Nanobody edits against a YlxR family protein

The target is a YlxR family protein from a Deltaproteobacteria bacterium.

Target sequence: MSKSLQLRTCLGCGQRAPQPELVRLAAMPDGAIAADWRHRQPGRGGYLHQERSCWERFAARKGPVRSLQRSMSRAERQLLVARLRADSEL

Starting nanobody, numbered sequentially rather than by an antibody scheme: QVQLQESGGGLVQAGGSLRLSCAASGRTDILYAMGWFRKAPGKEREFVAAIDLNEDDTYYADSVKGRFAFSRDNAKNTVYLQMNSLKPEDTAVYYCVAKRPGKGDISDPESYHYWGQGTQVTVSS

All structures and binding effects described here are predictions; none is measured.

The first candidate is Asp29Gly + Ile30Ser + Asp57Asn + Arg100Leu. The original nanobody residues respectively hydrogen-bond through the backbone to target Arg38, lie against target Trp37, form a salt bridge with target Lys3 and touch target Ser88. In simulations, the variant is predicted to bind less favorably than the starting design, which remains the working design. No reliable placement emerges; losing hydrophobic cover and a charge pair may contribute.

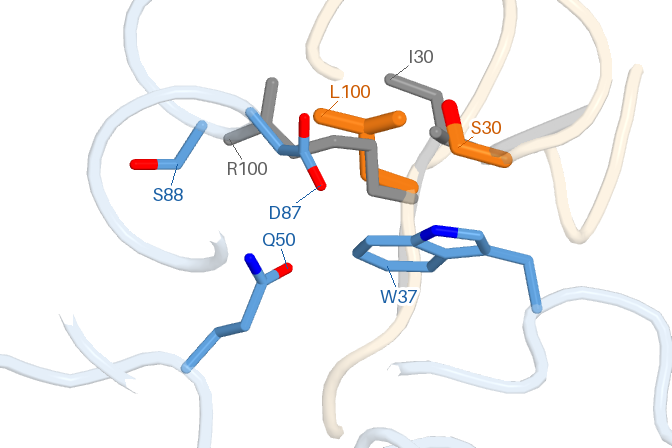
Ile30Ser and Arg100Leu on the earlier pose near target Trp37 and Ser88, with old side chains gray, new ones orange and target residues blue. The close-ups each come from a single predicted structure, whose polar contacts are dashed; the text goes by what most predictions agree on, which may be fewer bonds.

Next comes Asp29Phe + Gly102Trp + Lys103Tyr + Asp105Gly. Besides Asp29's bond, this involves Gly102's backbone bond with target Pro20 and Lys103's salt bridge with target Glu51; Asp105 has no steady partner. With these edits, affinity is expected to decrease. The binding mode becomes uncertain, perhaps because aromatic rings crowd CDR3 and remove its charge pair.

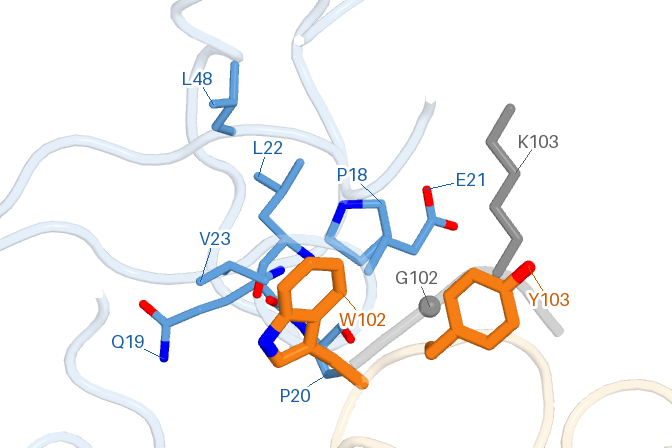
Gly102Trp and Lys103Tyr on the earlier pose, near target Pro20 and Glu21.

Consider Asp29Tyr + Tyr32Ala + Thr58Trp + Glu110Ser. Asp29 bonds to target Arg38 and Tyr32 rests on target Pro20, while Thr58 and Glu110 lack steady contacts. The set is predicted to help binding and becomes the working design. The nanobody shifts: Tyr29 meets target Trp37, Ala32 retains Pro20, and Trp58 bonds backbone to backbone with target Lys3, although Gly102 loses its bond. A smaller residue 32 may allow this reseating, but no edit is isolated.

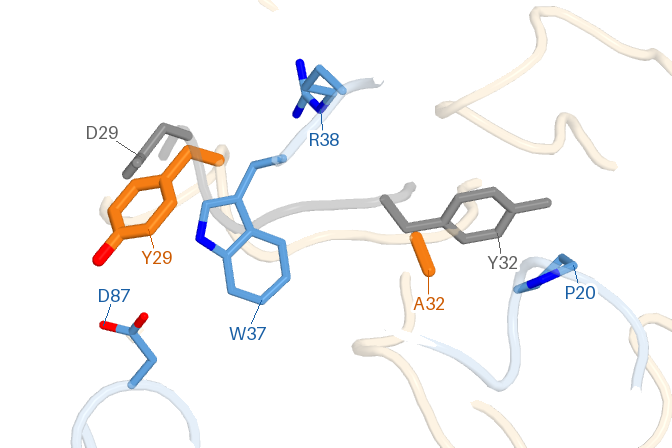
Asp29Tyr and Tyr32Ala with target Pro20, Trp37 and Arg38.

Tyr29Leu + Trp58Thr + Arg100Leu + Gly104Ser alters those new Trp37 and Lys3 contacts, along with Arg100, which grazes target Pro20 and Ser88, and Gly104, which grazes target Glu21. Under this variant, the modelled interaction is strongly disfavored. Its geometry is unresolved, so the loss cannot be assigned to one edit.

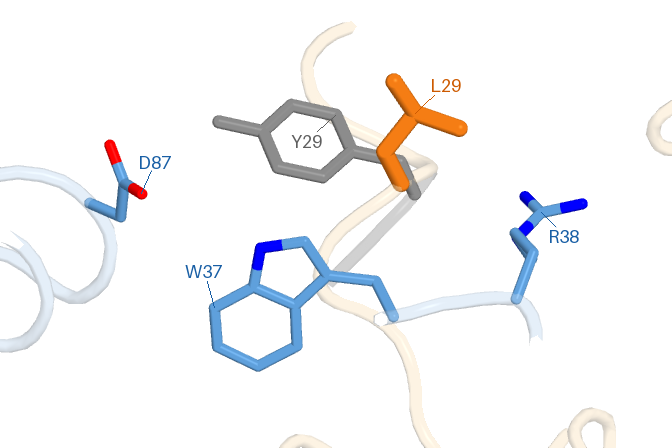
Tyr29Leu beside target Trp37, Arg38 and Asp87.

In Asp57Tyr + Pro101His + Lys103His, the outgoing Asp57 and Lys103 pair with target Lys3 and Glu51, and Pro101 nestles among target Leu22, Val23, Trp37 and Gln50. The computed result is much weaker binding, without a dependable structure. Histidine is largely neutral and more polar than proline, so it probably replaces neither the charge nor the hydrophobic fit.

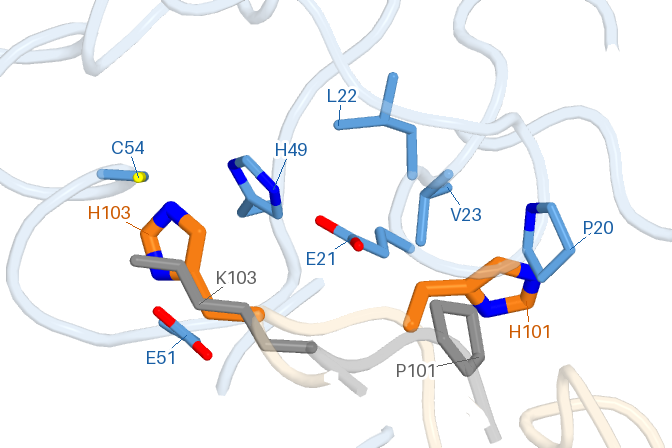
Pro101His and Lys103His with target Leu22, Val23 and Glu51.

Ile30Arg + Asp57Asn + Trp58Thr changes the residue lying against target Trp37 and both CDR2 residues holding target Lys3. The variant is predicted to bind far less favorably than the working design. It finds no convincing placement, possibly because the hold on Lys3 is disturbed.

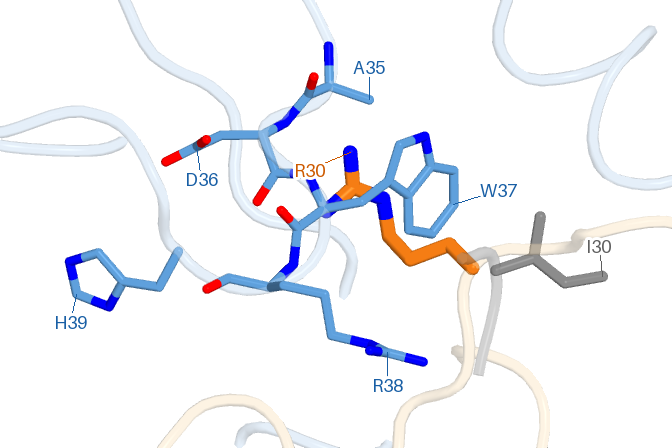
Ile30Arg on the earlier pose, near target Trp37 and Arg38.

Ile30Val + Asp52Thr + Asp57Glu edits residues contacting target Trp37, Pro20 and Lys3, respectively. Affinity is expected to increase, and this becomes the working design. Each replacement keeps its partner, and nanobody Gly102 regains its backbone bond with Pro20. Threonine may suit the nonpolar proline ring better than aspartate, while glutamate preserves the salt bridge, but their shares are unknown.

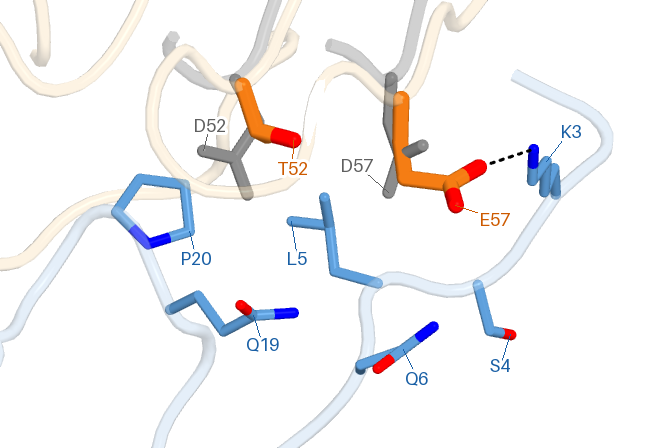
Asp57Glu and Asp52Thr with target Lys3 and Pro20.

Take Ala32Pro + Glu57Tyr, where Ala32 touches target Pro20 and Glu57 pairs with target Lys3. The combination is predicted to hurt binding severely and yields no trustworthy arrangement. Proline could distort the end of CDR1, and tyrosine cannot form a salt bridge.

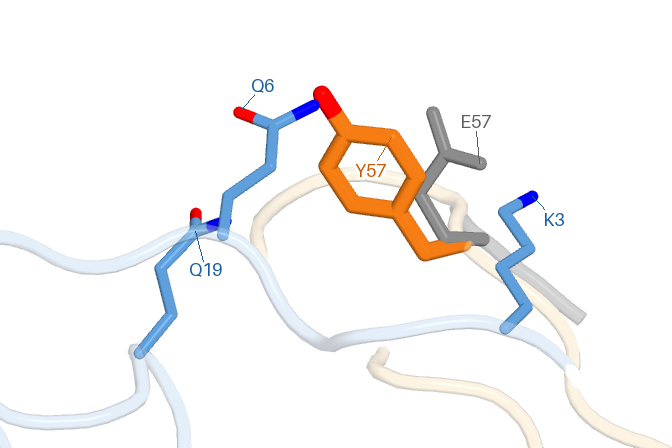
Glu57Tyr on the earlier pose, near target Lys3.

In Arg27Ala + Lys103Arg, Arg27 starts with a salt bridge to target Asp87 and backbone-directed bonds to it and Leu90; Lys103 engages target Glu21 and Glu51. The modelled interaction is favored, and both edits join the working design. Ala27 still touches Leu90, which nanobody Tyr29 and Val30 now also reach. Arg103 keeps the salt bridge and lies against target Glu21 and His49. Either room freed at 27 or arginine's broader charged group could explain the gain.

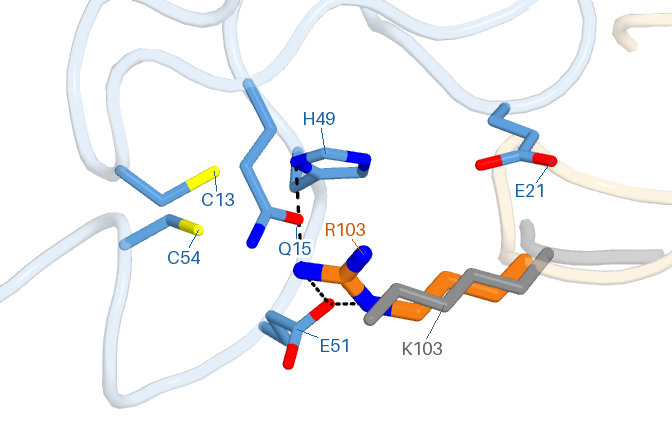
Lys103Arg with target Glu21, His49 and Glu51.

The next candidate is Asp56Asn + Arg100Asp + Pro101Val + Gly104Ser. Asp56 has no steady contact, Arg100 bonds to the backbone of target Ser88 and Leu90, Pro101 occupies the patch around target Val23, and Gly104 skims target Glu21. Computed binding is far weaker, with no credible placement. Aspartate cannot donate arginine's hydrogen bonds, and valine may loosen a loop that proline constrains.

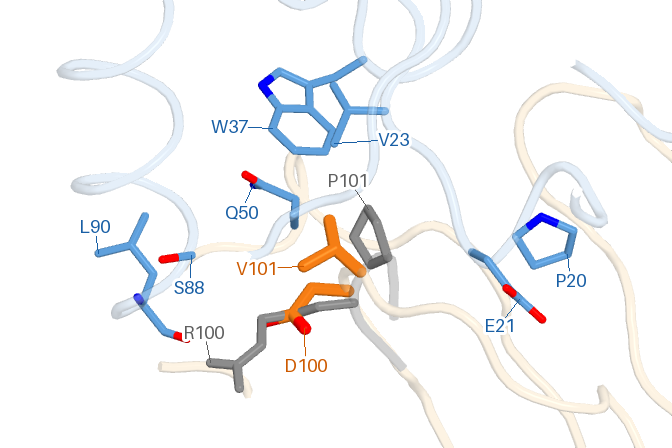
Arg100Asp and Pro101Val on the earlier pose, near target Val23, Trp37, Ser88 and Leu90.

Thr28Asn + Gly102Pro replaces residues whose backbones bond to the target, Thr28 with Arg38 and Gly102 with Pro20 and Glu21. In simulations, the variant is predicted to bind far less favorably, and its position is uncertain. Proline lacks an amide hydrogen and restricts the backbone, making it the likelier cause.

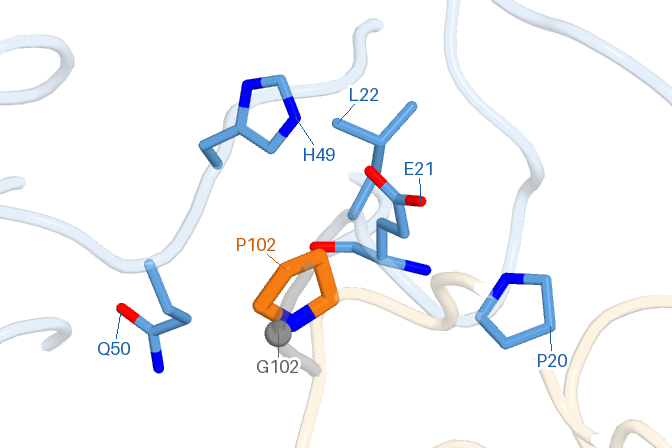
Gly102Pro on the earlier pose, near target Pro20 and Glu21.

Tyr29Asn removes a ring that contacts target Trp37, Asp87 and Leu90 and a side chain hydrogen-bonded to target Arg83 and Asp87. Affinity is expected to increase, so Asn29 enters the working design. Its backbone bonds to target Arg38, and nanobody Arg103 gains a bond to target Gln15, while Val30 and Tyr114 let go of Leu90. A small adjustment of the whole interface may be responsible; the contacts alone do not explain the gain.

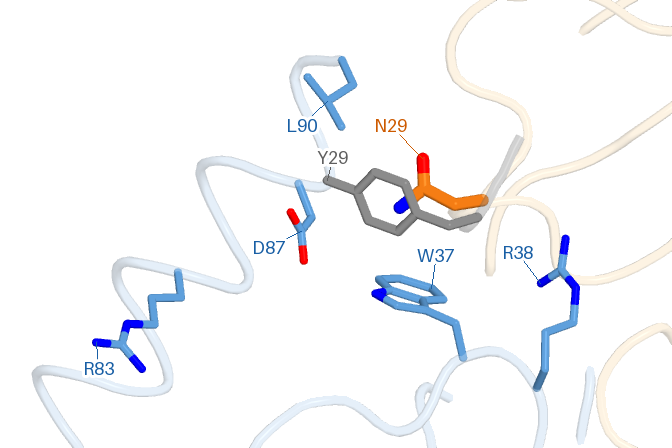
Tyr29Asn with target Trp37, Arg38, Arg83 and Asp87.

Now consider Asn54His + Glu55Ile. Asn54 only brushes target Arg24 and the stretch from Asp36 to His39, whereas Glu55 touches target Gln19 and hydrogen-bonds to His39. The pair is predicted to hurt binding greatly. Both new residues contact Gln19, His54 through a hydrogen bond, but the His39 bond disappears. That loss, or histidine's bulk, may outweigh the new bond.

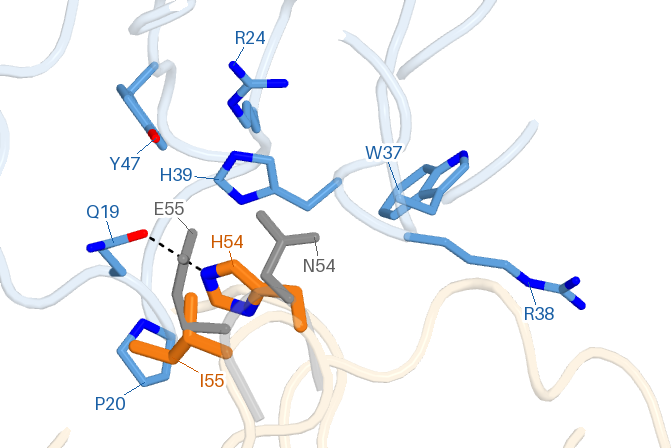
Asn54His and Glu55Ile with target Gln19 and His39.

Ala27Val + Leu31Glu + Pro101Trp + Gly102Lys edits residues touching target Leu90, Arg38, the Val23 patch and the Pro20–Glu21 backbone, respectively. The modelled interaction is strongly disfavored, and no clear binding mode remains. Large side chains at 101 and 102 plausibly overfill a close-fitting site.

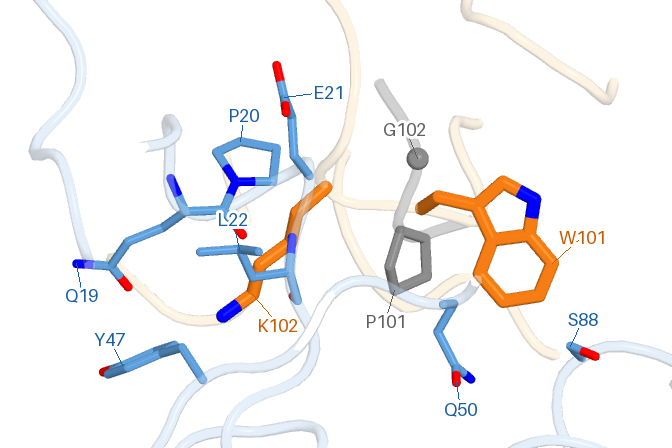
Pro101Trp and Gly102Lys on the earlier pose, near target Pro20, Glu21 and Leu22.

In Asn54Ser + Tyr59Glu + Arg103Tyr + Ile106Met, the old Asn54 makes only glancing contacts, Tyr59 and Ile106 both cover target Met1 and Leu5, and Arg103 bonds to target Gln15 and Glu51. The computed result is much weaker binding, with an unreliable structure. Placing a charge against hydrophobic residues and removing the Glu51 salt bridge are both plausible causes.

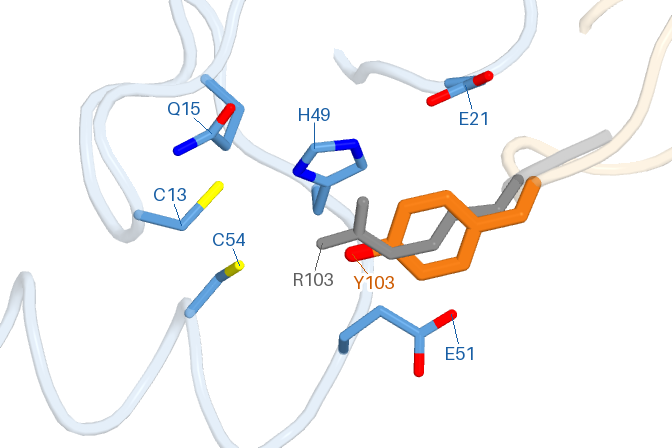
Arg103Tyr with target Gln15, Glu21 and Glu51.

Val30Arg + Asn54Ser changes Val30, which lies against target Trp37 and Asp87, and the lightly engaged Asn54. The variant is predicted to bind about as favorably as the working design, which is retained. Arg30 keeps both partners and adds a salt bridge with Asp87, while Ser54 remains peripheral. Lost contacts with target Leu90, Gln50 and Gln15 may offset the bridge. The earlier setbacks involving Arg30 or Ser54 may therefore stem from their companion edits.

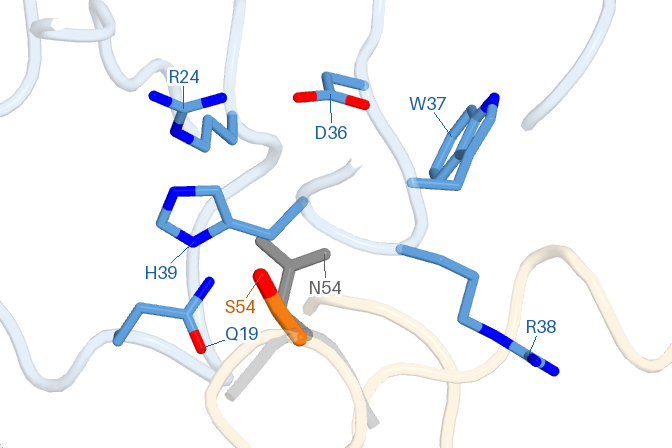
Asn54Ser with target Gln19, Trp37, Arg38 and His39.

Asn29Phe replaces a residue whose backbone bonds to target Arg38. Affinity is expected to stay about the same, and Asn29 is kept. Phe29 instead rests against target Trp37, Asp87 and Leu90; nanobody Gly104 gains a bond to target Glu21 as Gly102 loses its bond with Pro20. These exchanges appear to balance.

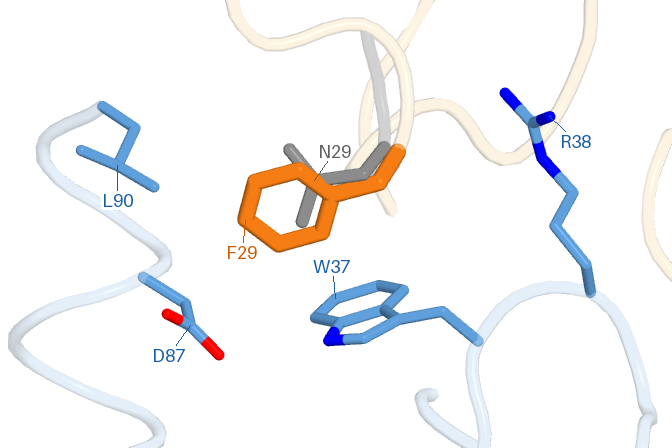
Asn29Phe with target Trp37, Arg38, Asp87 and Leu90.

The best design carries Arg27Ala + Asp29Asn + Ile30Val + Tyr32Ala + Asp52Thr + Asp57Glu + Thr58Trp + Lys103Arg + Glu110Ser. It is predicted to bind far better than the start, with moderate confidence in its interface.

Final sequence: QVQLQESGGGLVQAGGSLRLSCAASGATNVLAAMGWFRKAPGKEREFVAAITLNEDEWYYADSVKGRFAFSRDNAKNTVYLQMNSLKPEDTAVYYCVAKRPGRGDISDPSSYHYWGQGTQVTVSS

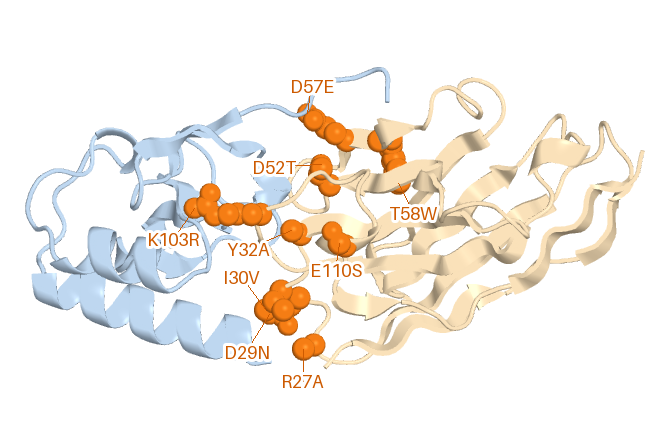
The final complex, with the target pale blue, the nanobody pale orange and side chains differing from the start as orange spheres.

The predictions favor a CDR3 with Arg100 bonding to the target's C-terminal backbone, Pro101 against target Val23 and Trp37, Gly102 along the target's Pro20–Glu21 backbone, and a positive charge at 103 facing target Glu51. In CDR1, they favor backbone bonds from 28, 29 and 31 to target Arg38, alanine at 27 and 32, and a side chain at 30 that covers target Trp37. Position 29 accepts asparagine or phenylalanine, both apparently preferable to tyrosine.

Elsewhere, the favored nanobody has Thr52 against target Pro20, a small residue at 54, Glu55 reaching target His39, and Tyr59 and Ile106 covering target Met1 and Leu5. An acid at 57 and tryptophan at 58 accompany the gains, although neither shows a steady contact in the final model. The predictions argue against replacing Pro101 or Gly102, removing the charges at 57, 100 or 103, or putting proline at 32, though each warning rests on candidates with several edits.